Reshaping a minibinder against Blautia arginase

A phenylalanine on a loop of the target, an arginase from Blautia, lay against both helices of a 65-residue minibinder. The rest of the site was also built mostly from loops, which presented a tyrosine, a tryptophan and several acidic side chains. All structures and effects on binding described here were computed, and none was measured.

Target sequence: MWDKTVIMNFSGIYPQEPFFQAQQGRWLDMTGMEGVNCYCTPEAEEAIQKQIKEMPLFGIHFLDSGNYHYLSKLWLKKIEEPFDLLVFDNHTDMQEAAFFGLLSCGSWVREVLDTNPELSKVCVTGPSKAAFSECDAQNRGITAVTAEELSQKKEETLERFLAGSSSPLYLSIDMDLLSREAARTNWDQGEVLLPQLLKMIRLAFVHRRILGADICGENPQDTAEMPRGEDLEINSRTTAGLWGCLAEEMEKQEAYEKECRSLDEKFLSGKQEKIRLELALKRYFSCRTWEKDKVRKEYGSYLSLRIRPAGEWLIQQRENRKLAVLLEDFQLQGAVLESLLLKAEKYQNTEAQIFLLQKKKEQQGFKEEGWEF

Starting binder: NSRLVFEIVEKLSKLAYKTDNPEVKEALKHAIYTTIKWSDGKVSKEELKEVLKDTLELVKEAEEQ

A model of the two together, with the target as the first chain:
């Protein structure tokens, strides 16, 4: 079982849901805490910050109801490097603070924009176009993924935000983004279906290193009525889906990073040039998108001086797609192309031969004034 | 009732921004804190109503000056 789950139980709702009854994460009992409902007093903020100090940032943090969504501010304070924020919510949470600056579930995004020195860019996914206009999102530097765009099952604005930087990303998820078929919250809900939300979460992991994630949007029983069994079952099922998706992707990211550290250590300590070359090629071609600049800096210089043996190895292994990338990323002299053509013939790699001949023709065409068709 | 907490605190905050009287500001801060405590279940509805009534009377008296 993945062991980086933190459960912040403010309302007492979590023990009533089947998913949480079986969950073996780290439970923080907040049910007796004063000054936390919808607004967070400075005293409560300090006490909560102290309790999460030893909790893992890299993980899944359950924040209870949307009444406590301001807790994302406290988790973000644990980040010690420049980062971006992606918020999934039916609301912008860009309200002005109450008198004497009280932190609230409706103002926390504005608060972190104004106060977190490591925070760079913010994307909010889910509010209406009108809601974004009301908070002047464009002039505040917020990337807006509107409910209207989502209703067309389009994620193009989100993908542009994700692809536009290599910065690490924190995910903050309010289930009130979801339709009532997928979540039962105490706030106005959107119309997003769970599969679409999961798709957007996975897209974030494709483009960015994820620092951590939190989930809110429970119904805190702030009326006298007992929670309906149907509502508990719906929220439990959706929470299991969100947790499963996040845990799977975080596990893959963790495994990737562990393997990368191992390869880097072996490369740095290696004494045999053939082994170092193979490690460099593996690292160069297996890196995630958000690591590309780092890998090019650290391994690109090494490989640029060894293109001939690198190309030969790729030809021998029949890694022709990687060979094409190598030739695109590094400018080759004619002598290197000729040497690689001979190796492609030696290893009977016809696809590489054809590609290398075409590359050679392109270089000769550029050197002559006229070109032949 | 989360919506009611927001409504009360928003109204009290607007009043606090309008006044320059430090006694009135302090009363409004106390009323806001009491509202939050009521939403936490630590203050009765009757106690909150009394605090709100007293605070709003003080605000009204200060405005008449």
């Amino acid at each position: 079982m993945w062991d980086k789950t933190v459960i912040m139980n403010f309302s007492g709702i979590y023990p009533q849901e089947p998913f949480f009854q079986a969950q073996q994460g780290r439970w923080l009992d907040m049910t007796g805490m004063e000054g936390v409902n919808c607004y967070c007093t400075p005293e409560a903020e300090e006490a909560i910050q102290k309790q999460i100090k030893e909790m893992p940032l890299f993980g899944i943090h359950f924040l209870d109801s949307g009444n406590y969504h301001y807790l994302s501010k406290l988790w973000l304070k644990k980040i010690e490097e420049p980062f971006d924020l992606l918020v999934f919510d039916n609301h912008t949470d860009m309200q002005e603070a109450a008198f004497f600056g009280l932190l609230s579930c409706g103002s926390w995004v504005r608060e972190v924009l104004d106060t977190n020195p490591e925070l760079s860019k913010v994307c909010v996914t889910g509010p209406s176009k009108a809601a974004f206009s009301e908070c002047d999102a464009q002039n505040r530097g917020i990337t807006a993924v509107t409910a209207e765009e989502l209703s067309q099952k389009k994620e193009e604005t989100l993908e542009r935000f994700l692809a536009g930087s290599s910065s690490p990303l924190y995910l903050s998820i309010d289930m009130d983004l979801l339709s009532r078929e997928a979540a039962r919250t105490n706030w106005d809900q959107g119309e997003v279906l769970l599969p679409q939300l999961l798709k957007m979460i996975r897209l974030a992991f494709v483009h960015r290193r994820i620092l951590g994630a939190d989930i809110c949007g429970e119904n805190p029983q702030d009326t006298a009525e007992m929670p309906r069994g149907e509502d508990l079952e719906i929220n439990s099922r959706t929470t299991a889906g969100l947790w499963g998706c996040l845990a799977e992707e975080m596990e893959k990211q963790e495994a990737y990073e562990k393997e990368c550290r191992s390869l880097d250590e072996k490369f740095l300590s290696g004494k045999q040039e053939k082994i170092r070359l193979e490690l460099a090629l593996k690292r160069y071609f297996s890196c995630r998108t958000w690591e590309k600049d780092k890998v090019r800096k650290e391994y690109g210089s090494y490989l640029s001086l060894r293109i001939r043996p690198a190309g030969e190895w790729l030809i021998q292994q029949r890694e022709n797609r990687k060979l094409a990338v190598l030739l695109e990323d590094f400018q080759l002299q004619g002598a290197v192309l000729e040497s690689l053509l001979l190796k492609a013939e030696k290893y009977q790699n016809t696809e590489a031969q054809i590609f290398l001949l075409q590359k050679k023709k392109e270089q000769q065409g550029f050197k002559e004034e006229g070109w032949e068709f | 009732n989360s919506r009611l907490v927001f409504e009360i605190v928003e109204k009290l905050s607007k009043l606090a921004y309008k006044t320059d009287n430090p006694e009135v500001k302090e009363a409004l801060k106390h009323a806001i804190y009491t509202t939050i405590k009521w939403s936490d279940g630590k203050v009765s509805k009757e106690e909150l109503k009394e605090v709100l009534k007293d605070t709003l009377e003080l605000v009204k008296e200060a405005e008449e000056q």

That phenylalanine, target F99, was surrounded by binder S13, A16 and Y17 from the first helix and K25 and I32 from the second. Binder V5, F6 and V9 gathered around target Y39, while the binder's N-terminal loop reached target W187, D188 and D222. Each candidate carried a single swap and was compared with the parent sequence, meaning the best design up to that point.

V5->L, early in the binder's first helix, was predicted to be neutral. Valine had rested on target Y39, and the longer leucine also reached N37 and C38, while binder D40 lost its hydrogen bond to the target N37 backbone. Touching more of the target brought no net advantage, and valine stayed.

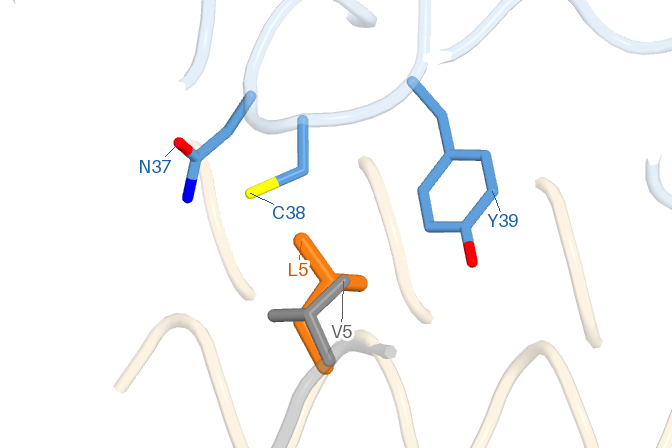
V5->L beside target N37, C38 and Y39, with the old side chain in gray, the new one in orange and target residues in blue. Only one of the repeated predictions is pictured each time, with dashes for its possible hydrogen bonds; the discussion ignores those that don't recur across predictions.

E10->Q, further along that helix, was predicted to strengthen binding. The glutamate had no lasting partner, whereas glutamine formed a hydrogen bond with target Q95. An amide can both donate and accept hydrogen bonds, which may have suited this spot better than a carboxylate. Binder Y17 also gained contact with target A98, including a bond to its backbone. Q10 entered the parent sequence.

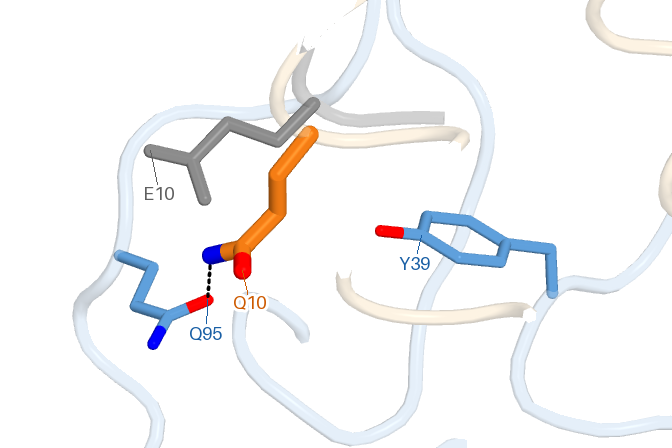
E10->Q with target Y39 and Q95.

R3->Y, in the binder's N-terminal loop, left predicted binding about the same. Both side chains leaned on target W187, but tyrosine replaced the salt bridge to D188 with hydrogen bonds to that residue's side chain and backbone. Elsewhere, binder S2 let go of target D222 and binder I32 met target F99. The gains and losses plausibly cancelled, and arginine was retained.

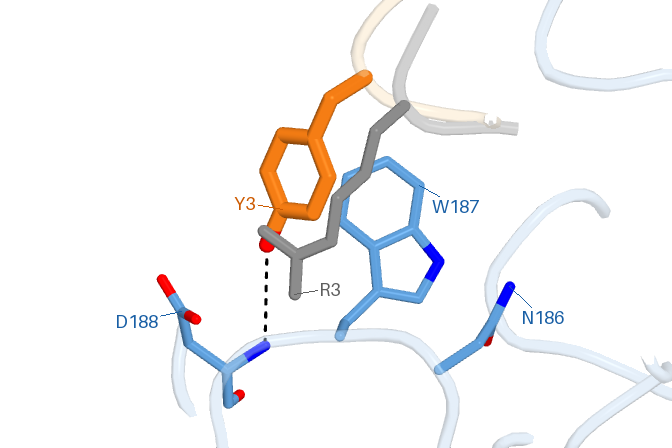
R3->Y alongside target N186, W187 and D188.

The neighbouring swap S2->K was predicted to be deleterious. Serine had hydrogen-bonded to target N67 and D222, also engaging D222 through its own backbone. The lysine candidate could not be placed reliably, so its contacts offered no explanation. A long side chain may simply have fitted poorly where a small one had sat. The swap was dropped.

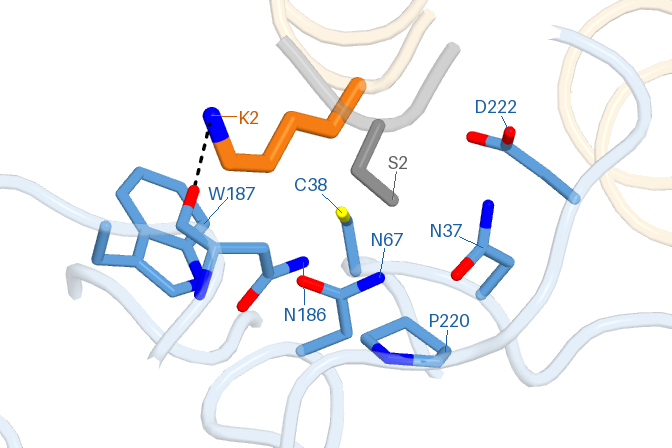
S2->K among target residues including N67, N186, W187 and D222.

Y17->I, late in the first helix, made little difference to modelled binding. Tyrosine had lain against target A98 and F99 and bonded to the backbone of A97 and A98, while isoleucine held no consistent contact. New interactions of binder S2 with target N186 and binder I32 with target F99 may have compensated, or the tyrosine may have contributed little. The parent sequence kept Y17.

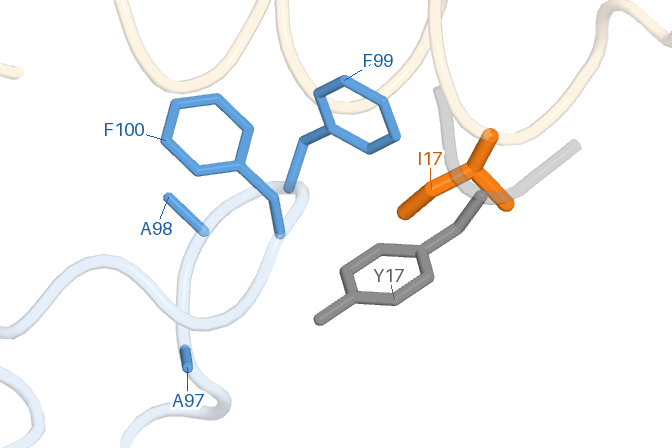
Y17->I next to the target loop from A97 to F100.

F6->Y, which added a hydroxyl to a ring on the first helix, was predicted to be beneficial. The ring kept its place against target Y39, Q95, C105, G106 and W187. The side chain now also hydrogen-bonded to Q95, and its backbone to Y39. Binder Q10 gained a bond to target Y39 and binder K42 a salt bridge with target E34, although binder Y33 left target T41. Adding a polar bond without sacrificing packing was the likely advantage, and Y6 was carried forward.

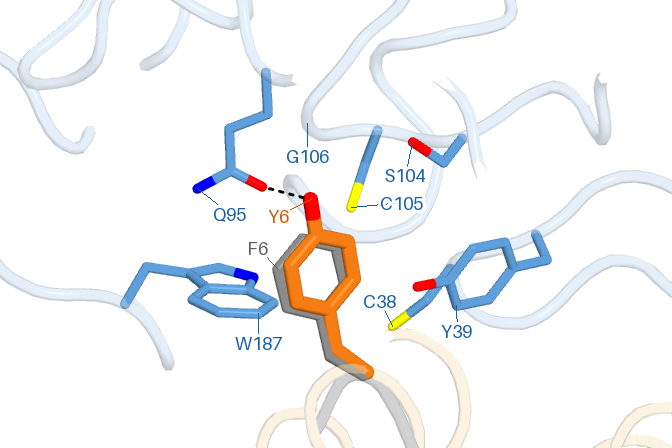
F6->Y amid target Y39, Q95, C105, G106 and W187.

K42->Y, in the loop after the binder's second helix, was predicted to weaken binding. Tyrosine still touched target E34 and found a hydrogen bond to the G32 backbone, but it could not reproduce lysine's salt bridge with E34. The positive charge appeared to be worth more here than the new neutral bond, so lysine remained.

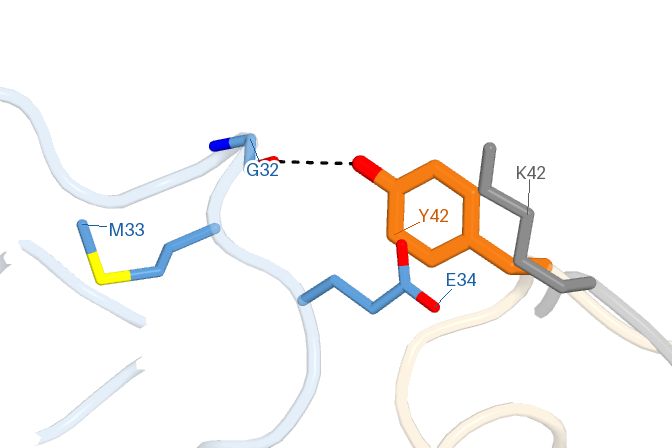
K42->Y near target G32, M33 and E34.

Back on the first helix, Y6->K lowered predicted affinity. Lysine preserved the hydrogen bond to target Q95 and laid its chain along C38, Y39 and W187, but it no longer packed against Q95, C105 or G106. The bonds from binder Q10 to target Y39 and binder S39 to target N37 also disappeared, while others formed. A flexible chain seemed an incomplete substitute for a flat ring, and tyrosine stayed.

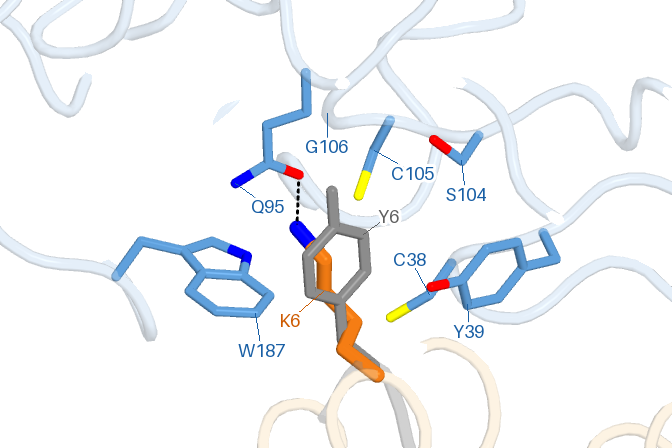
Y6->K with target C38, Y39, Q95, C105 and W187.

The candidate carrying A16->I was expected to bind more weakly than the parent sequence. Both residues touched target F99 from the first helix, but with isoleucine present, the adjacent binder Y17 lost its packing and hydrogen bond at target A98. The bulkier, branched side chain may have disturbed how this loop sat against the helix. Alanine was kept.

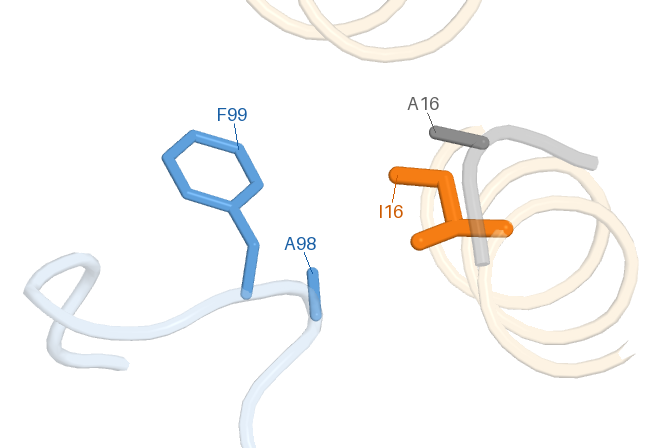
A16->I beside target A98 and F99.

Y6->E was predicted to be strongly deleterious. Glutamate still hydrogen-bonded to target Q95, yet all the packing supplied by the ring vanished, as did the salt bridge between binder K42 and target E34. The bond to Q95 was evidently not enough alone, and placing a carboxylate among aromatic side chains probably added a cost for shedding water. The candidate was discarded.

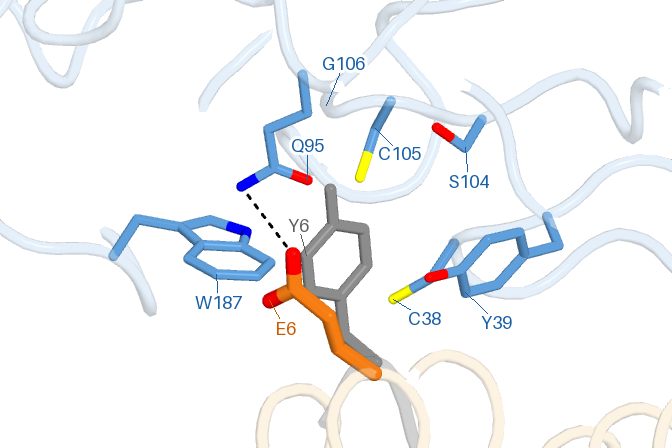
Y6->E surrounded by target Y39, Q95, C105, G106 and W187.

D20->G, in the loop between the binder's first and second helices, had no appreciable effect on computed binding. Neither residue made lasting contact with the target, and no contacts changed elsewhere, as might be expected away from the interface. The parent sequence was left as it was.

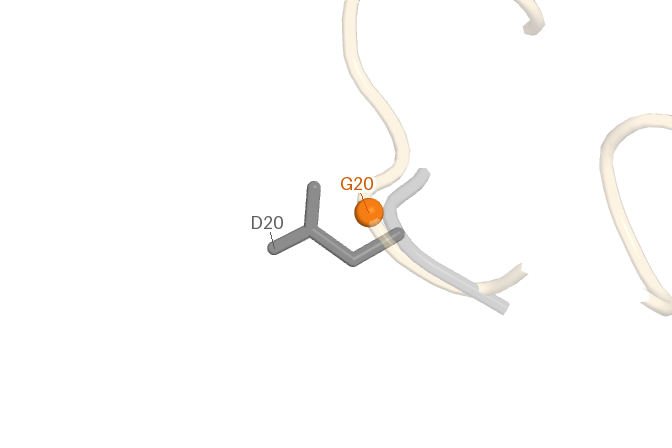
D20->G, with no target residue near enough to be drawn.

With Y6->N, predicted binding fell sharply. The short amide made a hydrogen bond to target Y39 but gave up both the bond to Q95 and the ring's packing. Binder S2 also lost its backbone bond to target D222, and binder K42 its salt bridge. Because asparagine is uncharged, this suggested that lost packing could explain much of the glutamate result too. Y6 was retained.

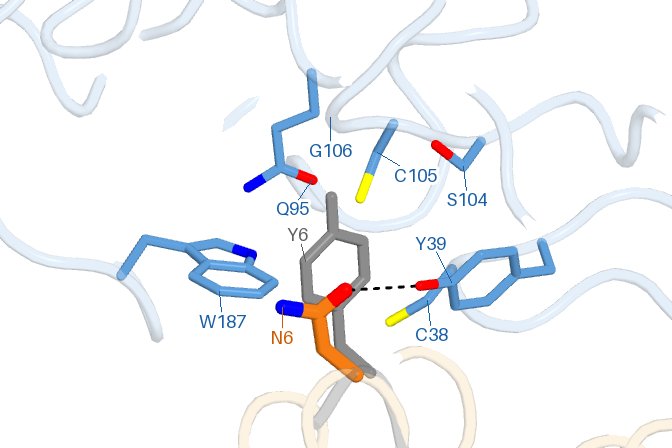
Y6->N with target residues including Y39, Q95 and W187.

Y6->R was predicted to weaken binding. Like lysine, arginine bonded to target Q95 and rested on C38, Y39 and W187 while missing C105 and G106. Both long side chains preserved some packing and cost less than glutamate or asparagine, which preserved none. The position therefore seemed to reward filling the space, as the aromatic rings did most fully. Tyrosine again stayed.

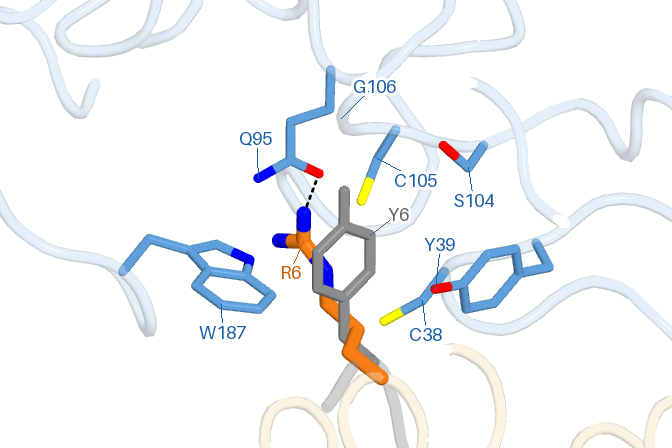
Y6->R among target C38, Y39, Q95, G106 and W187.

On the second helix, S39->L was computed to be deleterious. Serine's hydrogen bond to target N37 gave way to leucine packing against N37 and C38. Next door, binder D40 gained a bond to target N37 but lost contact with E34. A small polar group apparently suited this spot better than a larger nonpolar one, and serine was kept.

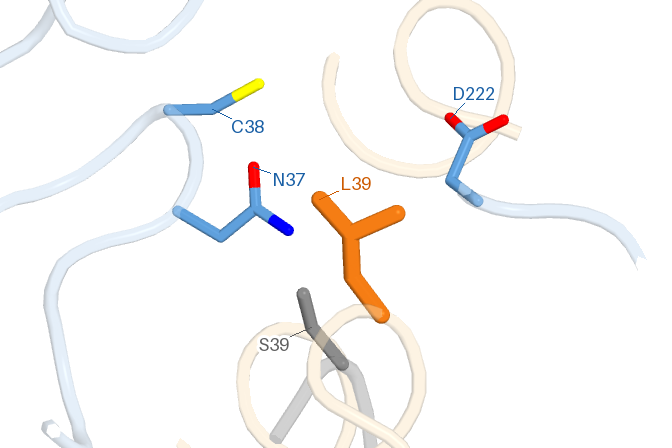
S39->L near target N37, C38 and D222.

Y17->R raised predicted affinity. Tyrosine had contacted target A98 and F99, whereas arginine lay against E96, formed a salt bridge with it and hydrogen-bonded to the A97 backbone. Binder S2 also gained a bond to target N186, and binder V5 touched target C38. Since isoleucine had shed the tyrosine's contacts at no clear cost, the new charge pair was a plausible source of the gain. R17 joined the parent sequence.

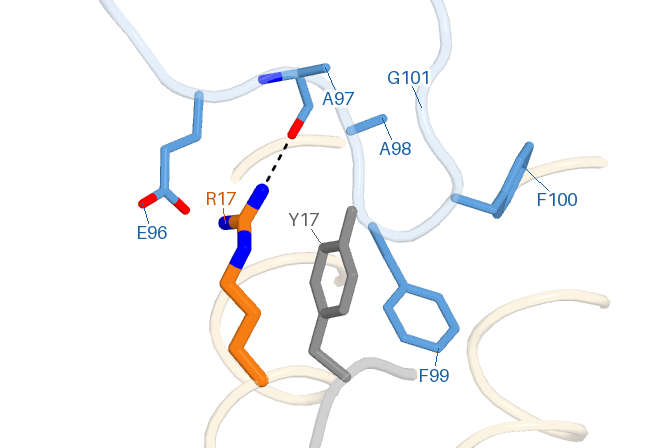
Y17->R along the target loop from E96 to G101.

S13->D, one helical turn from R17, was predicted to strengthen binding. Like serine, aspartate touched target A98 and hydrogen-bonded to the F99 backbone. It no longer packed against F99, however, and binder Y6 lost its backbone bond to target Y39, so the contacts did not explain the improvement. A carboxylate might accept a stronger bond from the backbone or help orient R17, but both ideas remained conjecture. D13 was adopted.

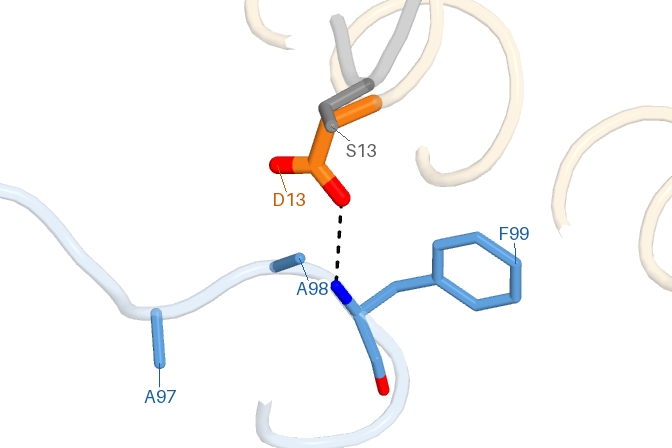
S13->D beside target A97, A98 and F99.

The best design overall combined F6->Y, E10->Q, S13->D and Y17->R, all along one face of the first helix. It was predicted to bind far better than the starting binder, and its interface was modelled with confidence.

Final binder: NSRLVYEIVQKLDKLARKTDNPEVKEALKHAIYTTIKWSDGKVSKEELKEVLKDTLELVKEAEEQ

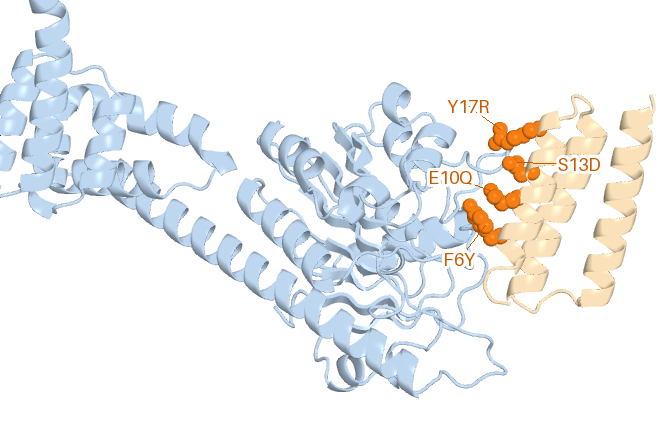
The final complex, with the target in pale blue, the binder in pale orange and the side chains changed from the start as orange spheres.

For this target, the predictions favored an aromatic ring at binder position 6, preferably tyrosine, to fill the space among target Y39, C105, G106 and W187 while bonding to Q95. Along the same helix, they favored a neutral amide at position 10 for target Q95, aspartate at 13 for the F99 backbone, a small residue at 16 and arginine at 17 for E96. Binder K25, K29, I32 and Y33 covered target F99 and F100 in the final model, though no swaps tested them. Elsewhere, serine was preferred at binder positions 2 and 39, as was a positive charge at 42, opposite target E34.

The predictions argued most strongly against short polar or acidic side chains at position 6, and also against flexible basic ones there, added bulk at 2, 16 or 39, and loss of the charge at 42. They favored keeping the aromatic packing intact and matching polar side chains to the target loop from Q95 to F99.